# Fitting a nanobody to the strand edge of a transcriptional regulator

The edge of a β-strand poses a double chemical problem: its backbone offers hydrogen bonds that need precise alignment, while the side chains around it need compatible neighbours. On this target, a transcriptional regulator, the site mixed such a strand with flanking loops and a charged helix. The binder was a nanobody.

Target sequence: MFVEIVFVGLPIDRDEVEEALEAAFELDGEVTGAGSGMGRCHLDLEIAEGSDTAAALERLRVVLSELGVADCTTLNVSK

Starting nanobody: EVQLVESGGGLVQAGGSLRLSCAASGFTVGNHRMYWYRQAPGKEREWVAAILLSGRLVYADSVKGRFTISRDNSKNTVYLQMNSLKPEDTAVYYCNVLVEEDLIILEEYWGQGTQVTVSS

This is the structural model for those sequences.
Amino acid sequence: MFVEIVFVGLPIDRDEVEEALEAAFELDGEVTGAGSGMGRCHLDLEIAEGSDTAAALERLRVVLSELGVADCTTLNVSK
Amino acid sequence: EVQLVESGGGLVQAGGSLRLSCAASGFTVGNHRMYWYRQAPGKEREWVAAILLSGRLVYADSVKGRFTISRDNSKNTVYLQMNSLKPEDTAVYYCNVLVEEDLIILEEYWGQGTQVTVSS
Repeated sequence: MFVEIVFVGLPIDRDEVEEALEAAFELDGEVTGAGSGMGRCHLDLEIAEGSDTAAALERLRVVLSELGVADCTTLNVSK
Repeated sequence: EVQLVESGGGLVQAGGSLRLSCAASGFTVGNHRMYWYRQAPGKEREWVAAILLSGRLVYADSVKGRFTISRDNSKNTVYLQMNSLKPEDTAVYYCNVLVEEDLIILEEYWGQGTQVTVSS
């Protein structure tokens, strides 16, 4: 499962978000890409085949909420 | 059916002001993230301003202090007040809405755009 994590008006360094995601998905995912431009930034998260998709997305939302960035974040989910 | 219709664009001298409107139908603007984007000729579309779900207003660095996003829920309309306009603000301005659930984008809608031209 691939997730593009898009930030608009991110109040903290994107690297802080990336570090938190790498820790939270150490065993079952990977941050595979990042970009900035055109007033936005993003991280690409790949979640391992066979993972519980609903649980992984909930874990992602919890990380974003604990960082205080959920309000400025949207997710594009693809298989 | 969701529709977004931008208006208020035109030709203006540098240092001038314009107010863009985005009239929405098929949904309630107060319940969604609402965005303004712009696209200059030969460039990629860039984000300009947003109203987030919390009501927080956020702006691209290039427009901070000059542009103000707002909404009027009674008219189901989003606005972009543009002050101290510069030639580099010349672009087609687009209104955008995301339909989302638990942060996940389900649908995305765009208006047709309104041209803003700032002459020096």

All structures and binding effects described here were computed, and none was measured. Numbering runs sequentially along each chain, with no antibody scheme.

In the starting model, the binder's CDR3 paired its backbone with target L75, CDR1 and CDR2 met the target around D71 and V8, and the framework lay against target M38 to R40. At each step, a script mutated the best design so far, the incumbent, and the variant was compared with it.

## 1. Position 98

Changing L to R at position 98, in CDR3, gave a variant predicted to bind more weakly. The leucine had rested against target T74. Arginine hardly reached it, and binder R33 lost its packing there too. A long, charged side chain probably made a poor cover for the threonine's methyl group.

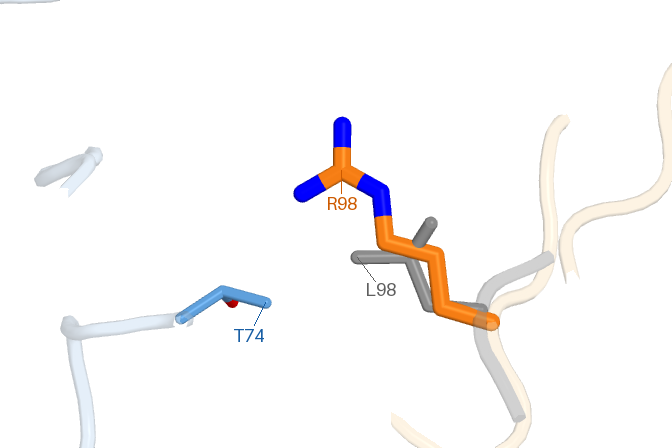
L to R at position 98 beside target T74, with the old side chain gray, the new one orange and target residues blue. In every panel, a dashed line is a polar contact in that particular model; a bond that most other predictions lack is treated as absent in the text.

## 2. Positions 102 and 104

D to T at position 102 and I to R at position 104, both in CDR3, together made predicted binding much weaker. No reliable pose emerged. D102 had lain against target R61, and I104 against target L75 and V77. Removing an acid near R61 while putting a positive charge on a hydrophobic patch was plausibly costly, though neither mutation was tested alone.

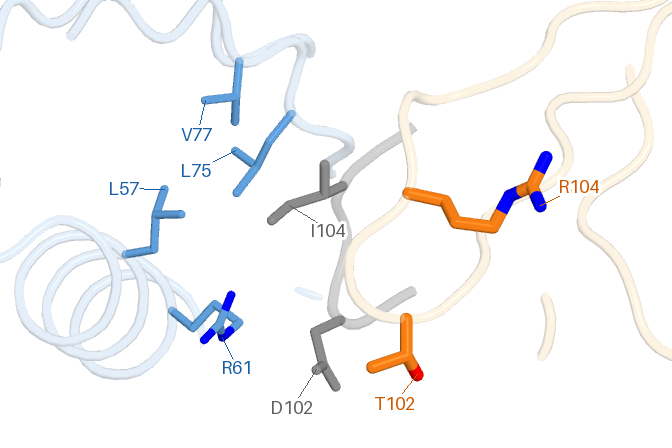
D to T at position 102 and I to R at position 104, laid onto the earlier pose near target R61, L75 and V77.

## 3. Positions 33 and 105

With R to M at position 33 and I to H at position 105, the nanobody was predicted to bind far more weakly. The model could not place it with confidence. In CDR1, R33 had hydrogen-bonded to the target backbone at D71 and T73, which methionine's side chain cannot do. Both R33 and CDR3's I105 had also leaned on target T74, so either mutation could have mattered.

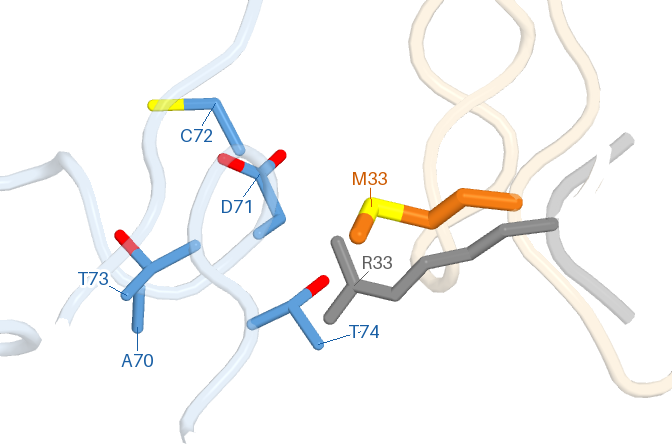
R to M at position 33, near target D71, T73 and T74.

## 4. Position 104

I to V at position 104 was predicted to tighten binding, and this variant became the incumbent. Valine met target L75 and V77 just as isoleucine had, so the contacts did not explain the gain. It may have fitted more easily, being smaller but still hydrophobic and β-branched, a shape that suits strands.

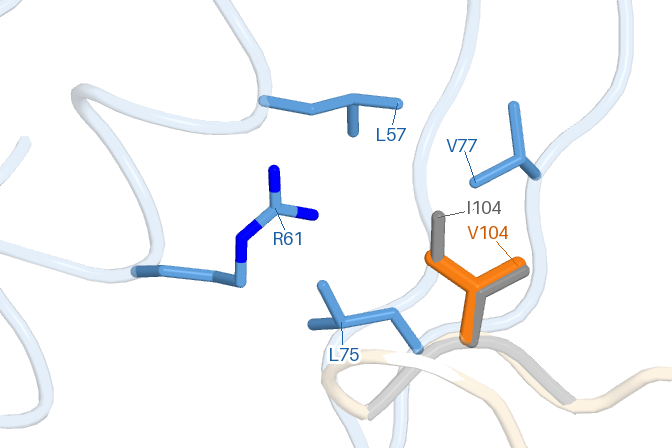
I to V at position 104, beside target L75 and V77.

## 5. Position 35

Y to E at position 35, in CDR1, left predicted binding about the same, and the incumbent stayed. Glutamate gave up most of the tyrosine's contact with target V8. Binder R33 also lost its hydrogen bonds and its packing on target T74, while binder S54 settled against target D71. Why these losses cost so little was unclear.

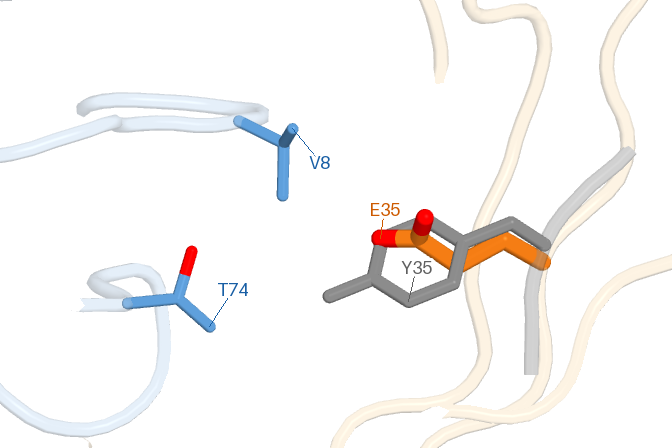
Y to E at position 35, with target V8 and T74.

## 6. Position 33

After R to L at position 33, the design was predicted to bind much more weakly. It had no dependable pose. Leucine cannot replace arginine's hydrogen bonds to the target backbone at D71 and T73. Since step 5 had tolerated losing those bonds, arginine's charge or reach may also have mattered.

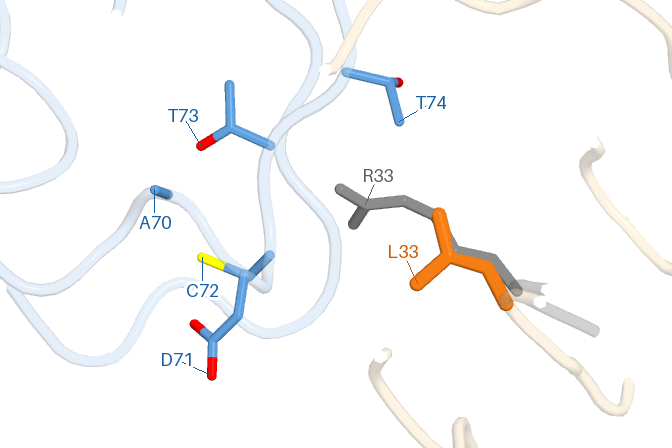
R to L at position 33, facing target A70 through T74.

## 7. Positions 53 and 105

Pairing L to Q at position 53, in CDR2, with I to T at position 105 weakened predicted binding sharply. Residue 53 only grazed target D71 before and after, but neighbouring S54 lost its backbone hydrogen bond to D71. T105 kept the backbone pairing with target L75 and traded packing on target T74 for a hydrogen bond to target N76. That may have been a poor exchange, although glutamine could have contributed.

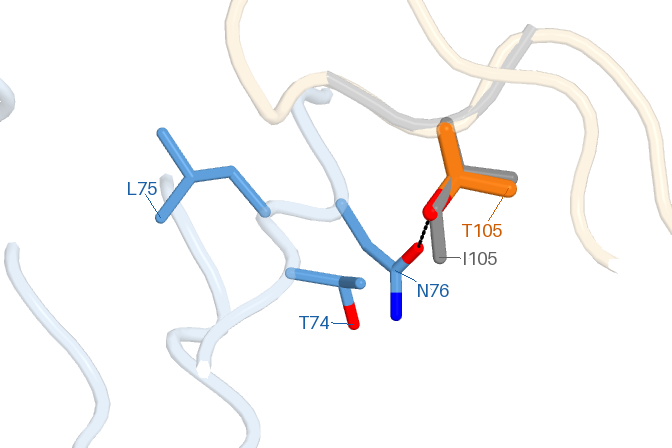
I to T at position 105, alongside target T74, L75 and N76.

## 8. Position 53

Predicted binding was essentially unchanged by L to M at position 53, so the mutation was not kept. Residue 53 went from brushing target D71 to hydrogen-bonding with it through the binder backbone, and framework Y37 gained packing on target R40. The new bond did not use methionine's side chain, which apparently had little to do here.

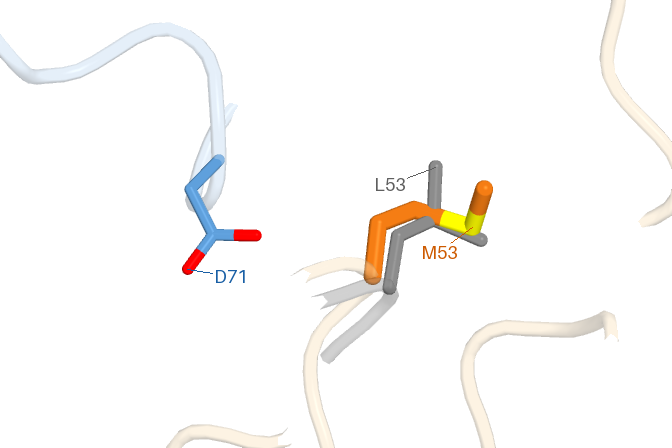
L to M at position 53, near target D71.

## 9. Positions 100 and 102

A variant carrying E to T at position 100 and D to E at position 102, both in CDR3, was predicted to bind more tightly and took over as incumbent. E100 had had no stable partner, and T100 only skimmed target T74. E102 retained aspartate's packing and backbone hydrogen bond with target R61 and added a salt bridge to it, despite approaching the like charge of target E58. Binder Y37 also packed against target R40. Glutamate's extra reach was a plausible cause, but the two mutations were never separated.

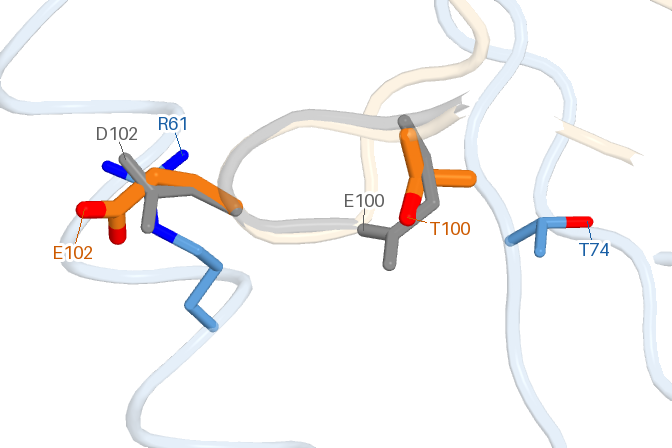
E to T at position 100 and D to E at position 102, with target R61 and T74.

## 10. Positions 52 and 98

L to N at position 52 plus L to F at position 98 produced a steep drop in predicted affinity. In CDR2, L52 had covered target D71 and C72; asparagine hydrogen-bonded to D71 but left C72. F98 abandoned target T74 and barely reached target R40. Binder W47 and L103 lost packing on target R40 and A70, respectively. New hydrogen bonds seemingly could not make up for the lost packing.

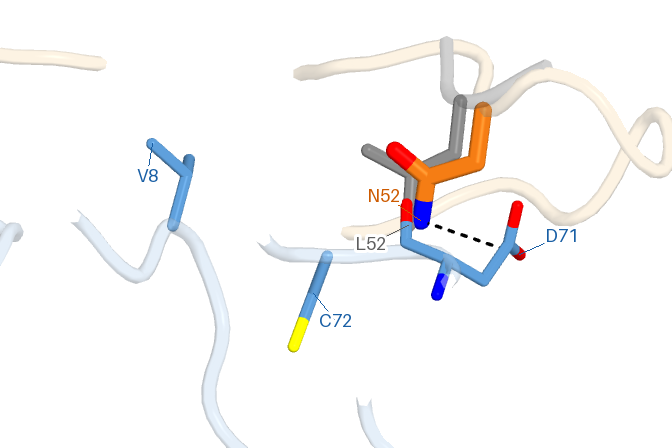
L to N at position 52, near target V8, D71 and C72.

## 11. Positions 56 and 103

R to N at position 56, in CDR2, combined with L to M at position 103, in CDR3, was predicted to bind about as tightly as the incumbent, which remained. R56's salt bridge with target D71 gave way to a hydrogen bond. Flexible M103 kept leucine's contacts with target R61, A70 and L75 and also reached L64 and T73, while binder Y37 and W47 lost packing on target R40. Gains and losses may have cancelled.

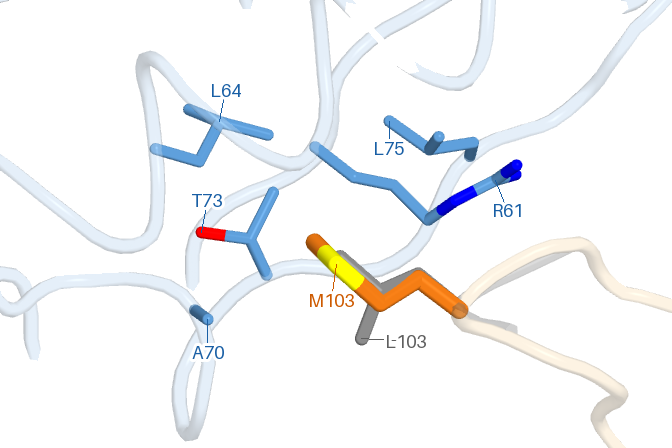
L to M at position 103, among target R61, L64, A70, T73 and L75.

## 12. Position 105

On its own, I to R at position 105 was predicted to weaken binding. Backbone pairing with target L75 survived, but neither residue 105 nor binder R33 still packed on target T74, and binder R56 lost its salt bridge with target D71. This suggested that a compact nonpolar side chain here helped seat the wider interface.

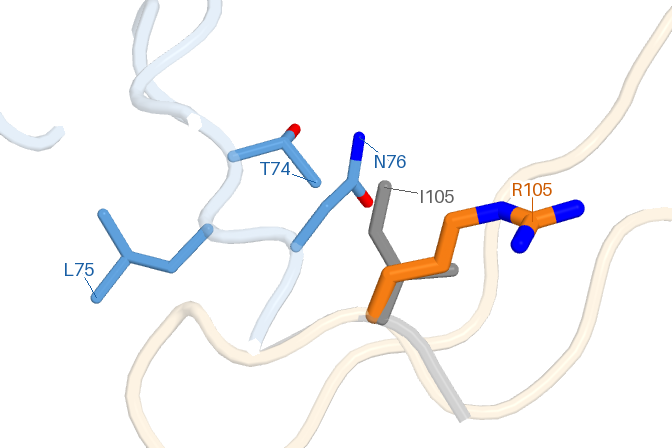
I to R at position 105, by target T74, L75 and N76.

## 13. Positions 35 and 105

Weaker binding was predicted for Y to V at position 35 with I to S at position 105. V35 lost hold of target V8. S105 added hydrogen bonds to target N76 and the L75 backbone but let go of T74. Binder R33 also left T74 and moved near the like charge of target R40. Uncovering T74 may have hurt, though the valine's share was unknown.

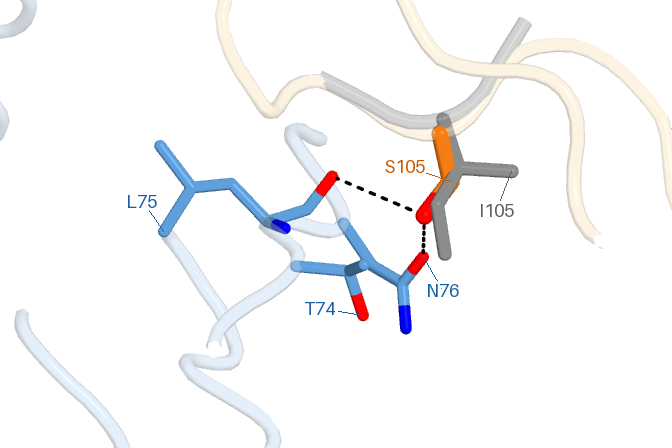
I to S at position 105, next to target T74, L75 and N76.

## 14. Positions 56 and 58

Two CDR2 mutations, R to Q at position 56 and V to Y at position 58, were together predicted to bind far more weakly. Glutamine lost the salt bridge and scarcely met target D71, while tyrosine lay on target G9 as valine had. Step 11 had lost that bridge without a net penalty, so tyrosine's bulk or the lack of a replacement hydrogen bond may have mattered.

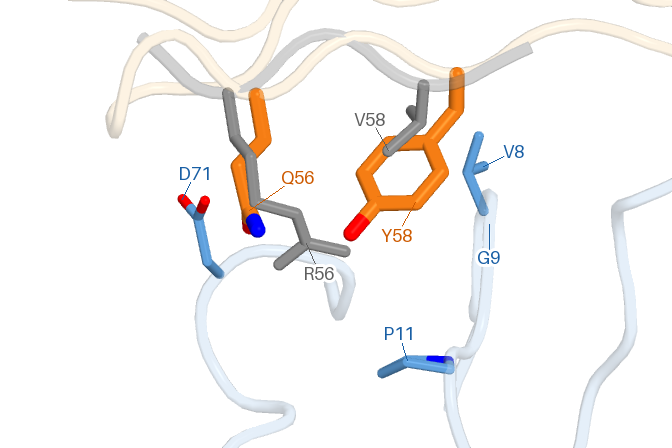
R to Q at position 56 and V to Y at position 58, near target G9 and D71.

## 15. Positions 35 and 103

Y to V at position 35 alongside L to Y at position 103 greatly reduced predicted affinity. V35 again missed target V8. Y103 stayed on target R61 and L75 but lost A70, and binder S54 lost its backbone hydrogen bond to target D71. A rigid ring perhaps fitted badly where leucine and methionine had nestled, although its effect was not isolated.

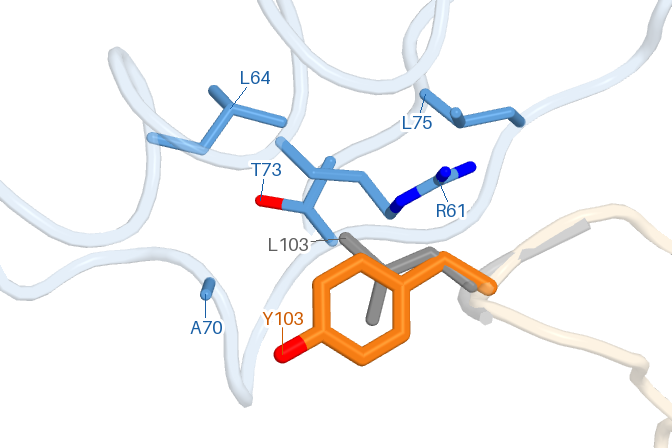
L to Y at position 103, with target R61, A70 and L75.

## 16. Positions 31 and 105

With N to Q at position 31, in CDR1, and I to V at position 105, the nanobody was predicted to bind more tightly, and both mutations were kept. Residue 31 had no lasting target contact in either form. Valine preserved the packing on target T74 and the backbone pairing with L75. The contacts thus revealed neither the reason nor which mutation helped.

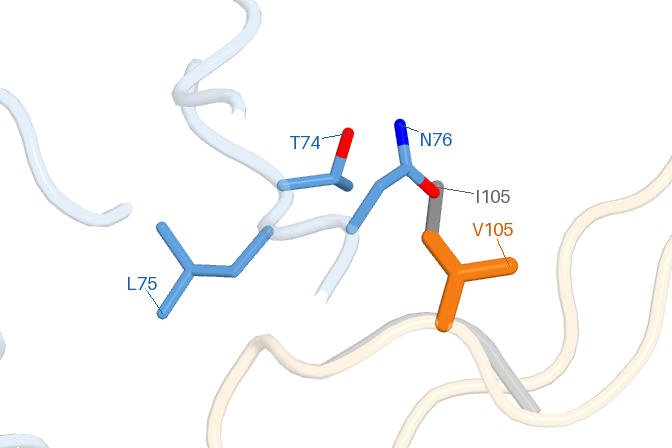
I to V at position 105, against target T74, L75 and N76.

## What the target wanted

The best design carried Q31, T100, E102, V104 and V105. It had a confidently modelled interface and was predicted to bind far more tightly than the starting nanobody.

Final nanobody: EVQLVESGGGLVQAGGSLRLSCAASGFTVGQHRMYWYRQAPGKEREWVAAILLSGRLVYADSVKGRFTISRDNSKNTVYLQMNSLKPEDTAVYYCNVLVTEELVVLEEYWGQGTQVTVSS

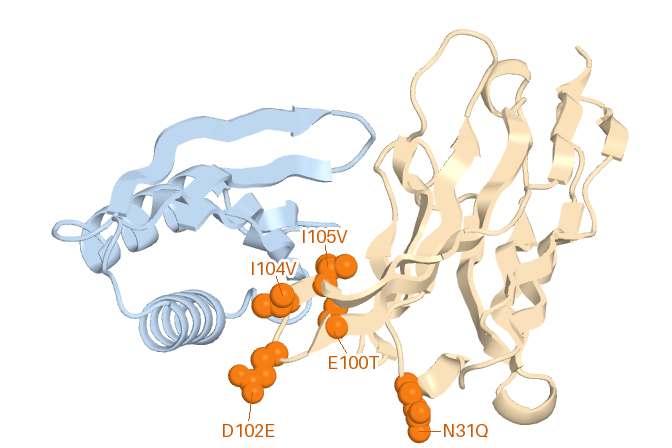
The whole final complex, with the target pale blue, the binder pale orange and side chains that differ from the start as orange spheres.

The predictions favored a CDR3 paired with the backbone of target L75 and lined with modest hydrophobic side chains: leucine at 98 and valine at 105 against target T74, valine at 104 against target L75 and V77, and leucine or perhaps methionine at 103. The best design also set glutamate at 102 opposite target R61.

Around target D71, they favored keeping binder R33, supported by L52, S54 and R56. Binder positions 35 and 53 tolerated some change. Framework W47 and its neighbours, against target M38 to R40, were never mutated, so their preferences remained unknown.

The predictions argued against leucine at 33 and arginine at 98 or 105. Less certainly, because these came in pairs, they disfavored charge at 104, aromatic rings at 58, 98 or 103, and polar residues at 52 or 105 that gained hydrogen bonds at the expense of packing.